Shaping a nanobody against an NmrA-like protein

The binder covers a patch of loops and helices on an NmrA-like domain-containing protein from leotiomyceta, where hydrophobic side chains lie among charged ones. All structures and binding effects here are computed, not measured.

Target: MRQQWIQKRAEYPGKILHHLPLFSSCVSSSPYHVIPWQHAQVEIRLEELGLPHTALRAGFFASNPLRIYLDKSAEPKQVHLLAPELPHDPIDPADIGRVAGAVLVNPRLYASGYQATNGSTPRKDVVYLSGPALLSQSEQWDIINRELAAAGKPQVKVNHITGEQYLKNLAALNVPDMVAKSLAKSMVETRALYAAEDYEKQRGNVELLTGRKATSFEDFVKREIPRYFK

Starting nanobody: DVQLVESGGGLVQPGGSLRLSCAASGDISSFINMGWYRQAPGKQRELVATIFSDGDTYYADSVKGRFTISRDNAKNTVYLQMNSLRPEDTAVYYCNAFKKGPDGRYYDYWGQGTLVTVSS

This is the structural model for those sequences.
């Protein structure tokens, strides 16, 4: 958690710790989904401590392809995709930050308005944040390579790999077997979050909370390519 | 619309085998993936195995080495060969297919389910 958030709440007597924005990507109680399980443990710990908070549960970060998945050391630069045709909801991290700012300004109004049930809900506040369109990993890399071509930059080689090859690649990077299996499982199983009904409920939340349309993956890529390809 | 019809369920002794079939009304090569989920009484539905359009497969850890998913594109059919069955494999098995629709949205299609009972 950011010290700036804690310090800002400390400046308002009687309001300290009322609402601490927490990034919580995909949440699961199952240790077989290690990353969502880790996020759930943070939320559980905050509840145990009695700390008021608003959980911002974001999906797939739009920055992940360029920041995490790209093998920058390879020539040509390349990426190795598991289940490349399954959808993701790439959200610009800047949009998550804009929602966090909105929650800090009006924490009780936003928290109450987005988790309301028939008035019986506990004071736990959760906001699901998704990018404005579903894109497979293949579609994301088609967009990136199109923008690289437009900028006169070399293409990134896109490789589609099997689940077994994905695990071998992670083992070669010394990723523990349990973590590697959890990552592979997440890549194959998270499609249920993107069934049309569930996604349509979530995709408007950035605009609803900030008054600004969520940044498209295309606009994100145009903005970020100069940072990663000089 | 896509219709999925399962068959092959039934009663089997521990250590036995069954082969489930799922016939689809449409061209299965157009789906992102097809697979099998199962739901035991009082439990959540869980993924058992899935096969992608490029032939890549994925298995739940609990069934790896015992179950094999395959498909026959000419017959628009996906199979689950279940060997070395255990009482904990007892569940209703559902065929599933996943597809991107022309509207850019993603859709799951489900069969009605077929009961597999492994006597203990």
């Amino acid at each position: 958690m950011r010290q700036q958030w804690i310090q800002k709440r400390a400046e308002y007597p009687g309001k300290i710790l009322h609402h601490l924005p927490l990034f919580s990507s995909c949440v699961s109680s199952s240790p077989y989904h290690v990353i969502p399980w880790q996020h759930a443990q943070v939320e559980i710990r905050l509840e145990e401590l009695g700390l008021p908070h608003t959980a911002l549960r974001a999906g797939f970060f739009a920055s992940n392809p360029l920041r995490i998945y790209l093998d920058k050391s390879a020539e040509p630069k390349q990426v190795h995709l598991l289940a490349p045709e399954l959808p993701h909801d790439p959200i610009d991290p800047a949009d998550i930050g804009r929602v966090a700012g909105a929650v800090l300004v009006n924490p009780r109004l936003y928290a109450s308005g987005y988790q309301a049930t028939n008035g019986s809900t506990p004071r736990k506040d959760v906001v699901y944040l998704s990018g404005p369109a579903l894109l497979s990993q293949s579609e994301q890399w088609d967009i990136i390579n199109r923008e690289l071509a437009a900028a006169g930059k070399p293409q990134v080689k896109v490789n589609h790999i099997t689940g077994e090859q994905y695990l071998k690649n992670l083992a070669a990077l010394n990723v523990p077997d349990m973590v590697a299996k959890s990552l592979a499982k997440s890549m194959v199983e998270t499609r249920a979050l993107y069934a049309a009904e569930d996604y349509e409920k979530q995709r408007g939340n950035v605009e609803l909370l900030t008054g600004r349309k969520a940044t498209s993956f295309e606009d994100f890529v145009k903005r970020e390519i100069p940072r990663y390809f000089k | 619309d896509v219709q999925l019809v399962e068959s092959g369920g039934g009663l089997v002794q521990p250590g036995g085998s069954l082969r489930l079939s799922c016939a689809a009304s449409g061209d299965i090569s157009s789906f992102i993936n097809m697979g099998w989920y199962r739901q035991a009484p009082g439990k959540q539905r869980e993924l058992v195995a899935t096969i992608f359009s490029d032939g890549d497969t994925y298995y739940a850890d609990s069934v790896k080495g015992r179950f094999t998913i395959s498909r026959d594109n000419a017959k628009n059919t996906v199979y689950l060969q279940m060997n070395s069955l255990r009482p904990e494999d007892t569940a209703v098995y559902y065929c599933n297919a996943f597809k991107k629709g022309p509207d850019g949205r993603y859709y799951d299609y489900w069969g009605q389910g077929t009961l597999v009972t492994v006597s203990s």

Numbering is sequential along each chain, not by an antibody scheme. Mutations are always in the nanobody, and each mutant is compared with the parent, the best design so far.

1. What happens with Ile32 to Asn, Tyr58 to Met and Phe98 to Tyr? Prediction: binding is far weaker, with no reliable pose. In the parent, Ile32 (CDR1) and Phe98 (CDR3) both lean on target Leu86, while Tyr58 (CDR2) covers target Ala184, Lys185 and Val188. Added polarity beside a leucine may be costly.

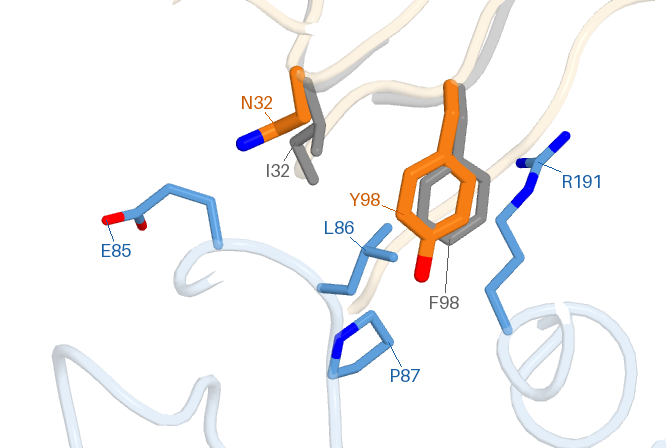
Phe98 to Tyr and Ile32 to Asn, overlaid near target Leu86 and Pro87, with old side chains gray, new ones orange and target residues blue. Dashes in these pictures mark polar contacts in a single prediction; the text counts only contacts that most of the models share.

2. How about Thr50 to Ala, Phe52 to Trp and Phe98 to Gln? Prediction: the mutant binds much worse and finds no dependable placement. In CDR2, Thr50 grazes target Val188 and Phe52 rests on target Ala83 and Leu86. Tryptophan may crowd that spot, while glutamine probably suits target Pro87 poorly.

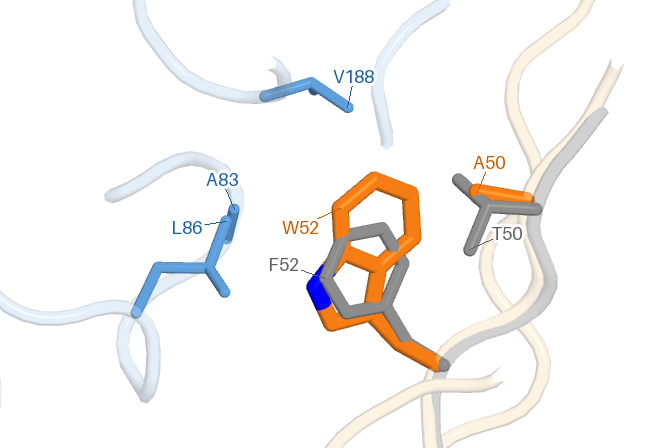
Phe52 to Trp and Thr50 to Ala, overlaid near target Ala83, Leu86 and Val188.

3. What follows from Asn33 to Glu, Phe98 to Leu and Arg105 to Lys? Prediction: binding is greatly diminished, and the pose is uncertain. The parent's Asn33 (CDR1) brushes target Leu86 and Arg191, and Arg105 (CDR3) forms a salt bridge with target Glu200. Any of the three mutations could be responsible.

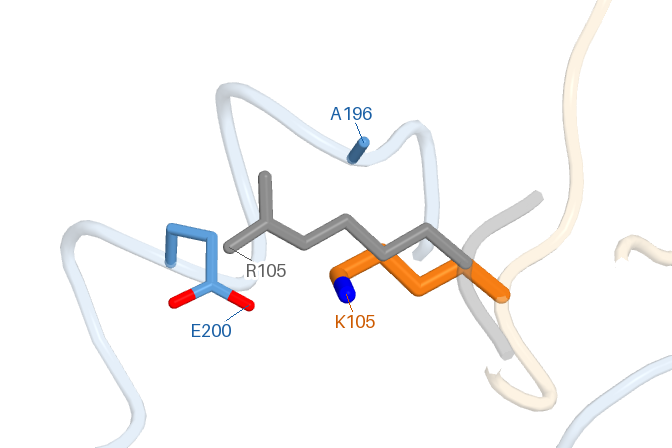
Arg105 to Lys, overlaid near target Ala196 and Glu200.

4. What if Asp54 to Asn accompanies Phe98 to Leu and Arg105 to Lys? Prediction: this mutant binds better and becomes the parent. Leu98 keeps target Pro87 but loses Leu86 and Arg191, Lys105 hardly reaches target Glu200, and position 54 (CDR2) has no lasting contact before or after. These contacts do not explain the gain. Comparison with mutant 3 suggests that Glu33 hurts, Asn54 helps, or both.

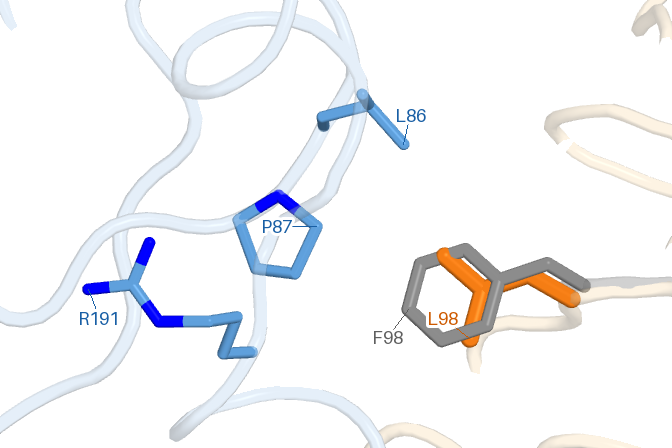
Phe98 to Leu beside target Leu86, Pro87 and Arg191.

5. How does the nanobody take Ile32 to Val, Asn33 to Arg, Tyr106 to Arg and Asp108 to Ser? Prediction: the set is very harmful, leaving no credible pose. In CDR3, Asp108 has no steady partner in this parent, but Tyr106 lies against target Pro87 and Leu134. A charged arginine is probably a poor substitute on that nonpolar surface.

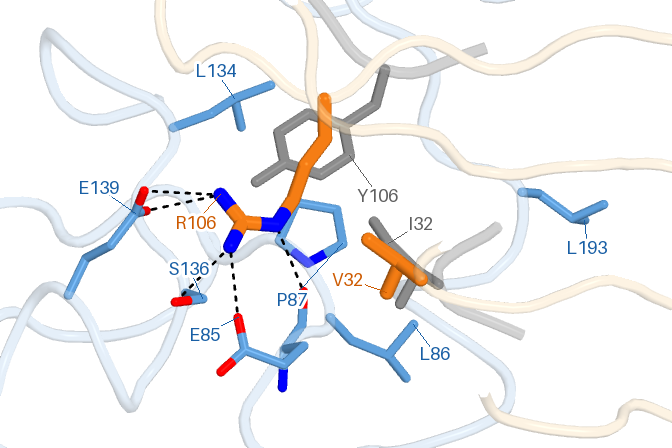
Tyr106 to Arg and Ile32 to Val near target Glu85, Pro87 and Leu134.

6. And Asp56 to Gly, Lys100 to Gln, Tyr106 to Phe and Tyr107 to Glu? Prediction: binding is much weaker, without a settled pose. Asp56 (CDR2) only skims target Ile161 and Thr162, and Tyr107 (CDR3) holds no contact. Lys100 (CDR3), however, pairs with target Glu139, a salt bridge that neutral glutamine cannot make.

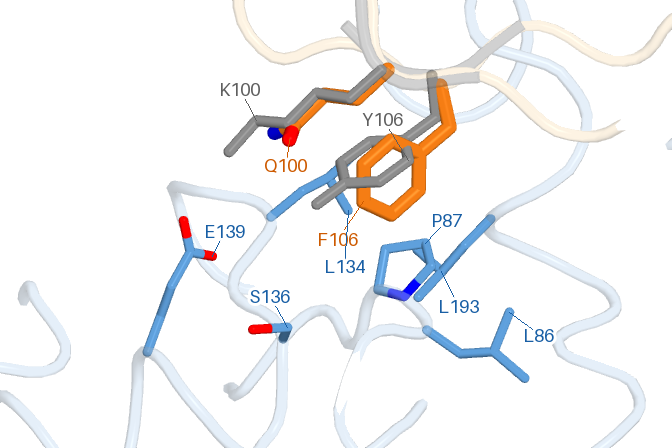
Tyr106 to Phe and Lys100 to Gln, overlaid near target Leu134 and Glu139.

7. What comes of Ile32 to Trp, Phe52 to Tyr and Lys100 to Glu? Prediction: the mutant binds far worse, in a different pose. Trp32 leaves target Glu85 and Tyr52 leaves target Ala83 and Leu86, both now hydrogen bonding to target Glu189. Glu100 trades target Glu139 for Thr162 and Gly163, plausibly through charge repulsion. New hydrogen bonds need not mean a better design.

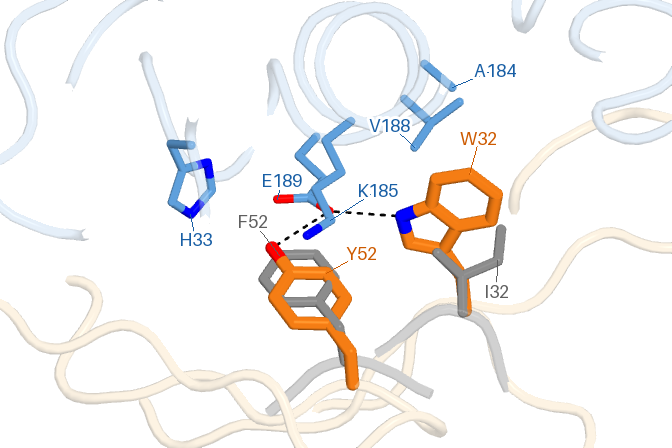
Ile32 to Trp and Phe52 to Tyr near target Lys185, Val188 and Glu189, with the old binder laid onto the new pose.

8. Consider Ile32 to Ser, Phe52 to Pro and Tyr58 to Phe: what results? Prediction: binding drops sharply, and no placement is convincing. Serine and proline offer less surface to target Glu85, Ala83 and Leu86, and proline may distort CDR2. Phe58 keeps the kind of ring that meets target Val188, so it seems the mildest change.

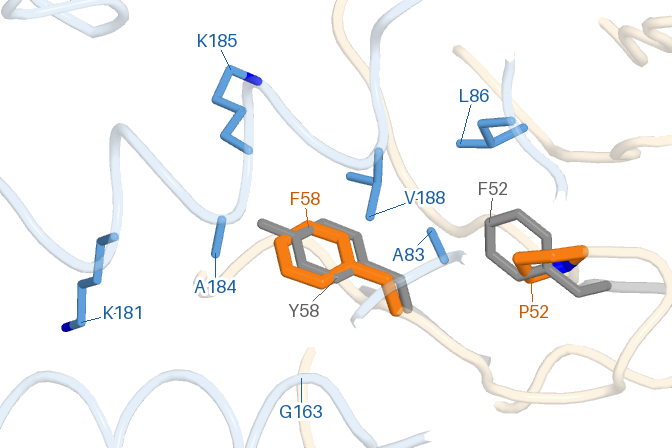
Tyr58 to Phe and Phe52 to Pro near target Ala83, Leu86 and Val188.

9. Where do Asn33 to Pro, Leu98 to Phe, Tyr106 to Asn and Asp108 to Tyr lead? Prediction: to much weaker binding and an unresolved pose. Phe98 merely restores the starting residue. Likelier causes are the loss of the Tyr106 ring from target Pro87 and Leu134, or a proline constraining CDR1.

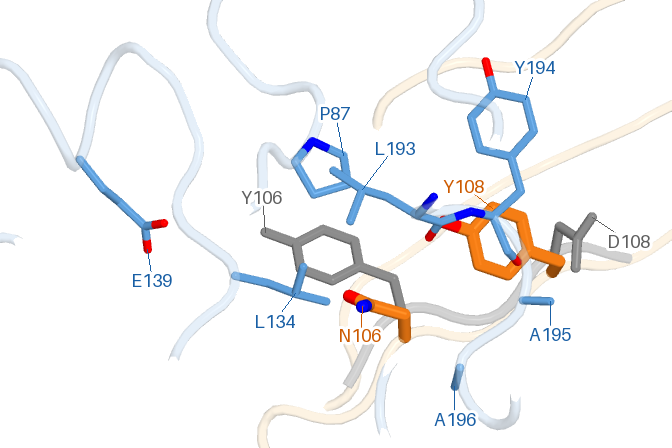
Asp108 to Tyr and Tyr106 to Asn, overlaid near target Pro87, Leu134 and Ala196.

10. What is the effect of Ile32 to Leu, Phe52 to Ser, Asp56 to Tyr and Tyr106 to Leu? Prediction: they diminish binding severely, and no firm pose emerges. Serine removes the hydrophobic cover from target Ala83 and Leu86, while leucine may not match tyrosine's flat face against target Pro87.

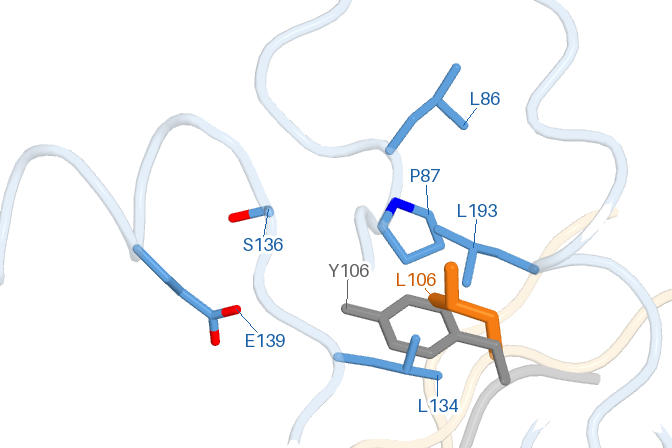
Tyr106 to Leu, overlaid near target Pro87, Leu134 and Glu139.

11. How do Asn33 to Tyr, Asp56 to Pro, Tyr58 to Trp and Lys100 to Tyr fare? Prediction: the mutant binds far worse, with its position in doubt. Tyr100 lacks the charge to pair with target Glu139, and larger rings may crowd target Leu86 at position 33 and target Val188 at position 58.

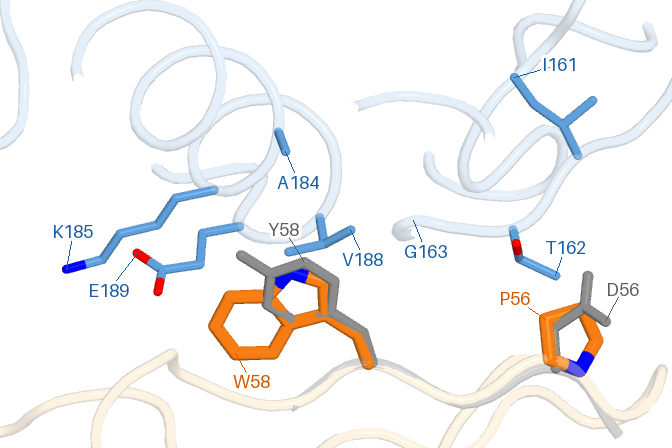
Tyr58 to Trp and Asp56 to Pro, overlaid near target Thr162, Lys185 and Val188.

12. What about Tyr58 to Leu, Leu98 to Val and Tyr106 to Ile? Prediction: together they are strongly harmful, and no trustworthy pose remains. Each shrinks a side chain that meets target Val188, Pro87 or Leu134, suggesting that hydrophobicity is not enough without reach and shape.

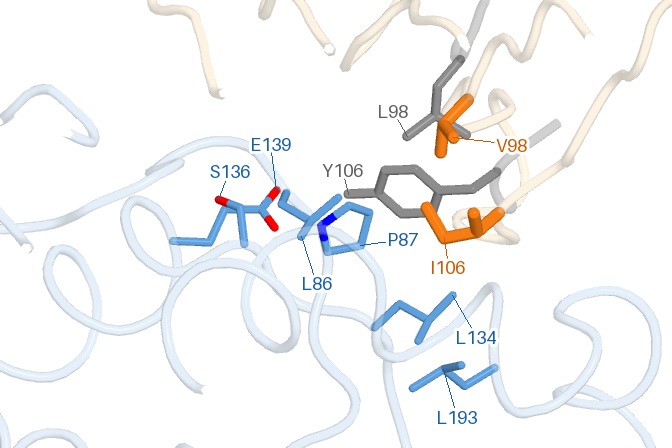
Tyr106 to Ile and Leu98 to Val near target Pro87 and Leu134.

13. What do Asn33 to Ser, Phe52 to Leu, Pro102 to Ser and Tyr107 to Arg do? Prediction: they boost binding, and this mutant becomes the parent. The pose shifts, and Leu52 keeps target Ala83 and Leu86 while adding Val188. Ser33 still just grazes target Leu86, and CDR3 positions 102 and 107 stay without steady contacts. Ile32 regains target Leu86 and Asp56 hydrogen bonds to the backbone of target Gly163, though framework Asp61 loses target Lys181. Snugger seating may explain the gain, but no single mutation can be credited.

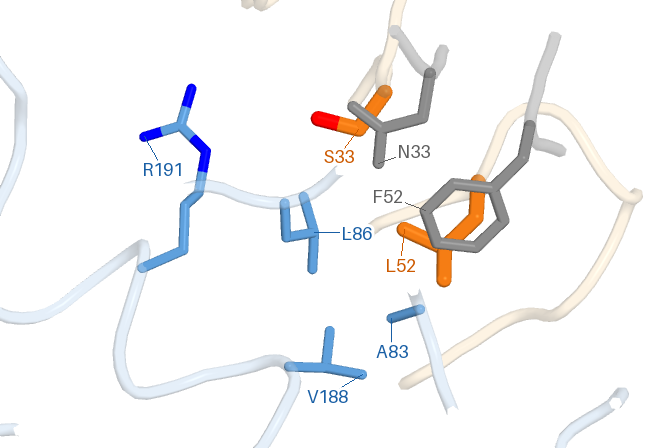
Phe52 to Leu and Asn33 to Ser near target Ala83, Leu86 and Val188.

14. What changes with Ser33 to Gly, Leu52 to Phe, Gly104 to Arg and Asp108 to Glu? Prediction: binding is weaker, so the parent stays. The pose shifts, with Gly33 grazing target Thr190 and Arg104 (CDR3) finding no partner. Phe52 touches the same residues as Leu52. The longer Glu108 leans on target Arg191 and hydrogen bonds to the Ala192 backbone, giving up the salt bridge that Asp108 makes with Arg191 in this parent. That loss may matter, as may those of the backbone hydrogen bonds to target Gly163 and Lys185.

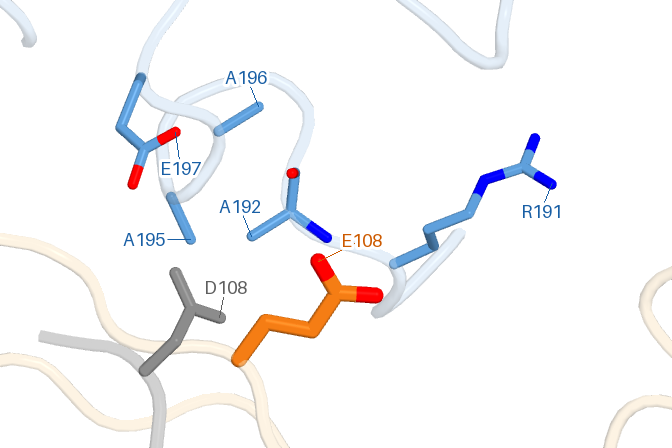
Asp108 to Glu beside target Arg191, Ala192 and Ala196.

The best design is mutant 13, which also carries the mutations of mutant 4. It is predicted to bind far better than the start, with a confidently modelled interface.

Final nanobody: DVQLVESGGGLVQPGGSLRLSCAASGDISSFISMGWYRQAPGKQRELVATILSNGDTYYADSVKGRFTISRDNAKNTVYLQMNSLRPEDTAVYYCNALKKGSDGKYRDYWGQGTLVTVSS

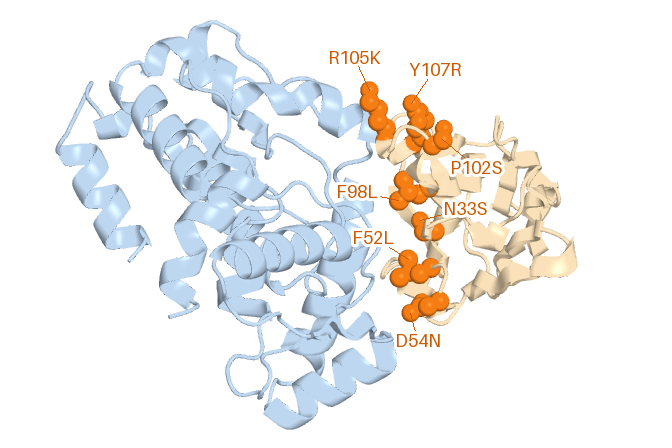
The final complex, with the target pale blue, the binder pale orange and side chains that differ from the start as orange spheres.

The predictions favor hydrophobic cover for target Ala83, Leu86, Pro87, Leu134 and Val188, supplied by Ile32, Leu52 and Leu98 and by the tyrosines at 58 and 106. Around this, they favor complementary charges: Lys100 for target Glu139, Asp108 for target Arg191 and Asp61 for target Lys185. Asp56 adds a hydrogen bond to target Gly163, and position 33 does best small and polar.

They disfavor removing the positive charge at 100, putting polar or oversized side chains at 52, and replacing Ile32, Tyr58 or Tyr106, even conservatively. Because mutations always come in groups, these preferences are inferred from patterns across mutants.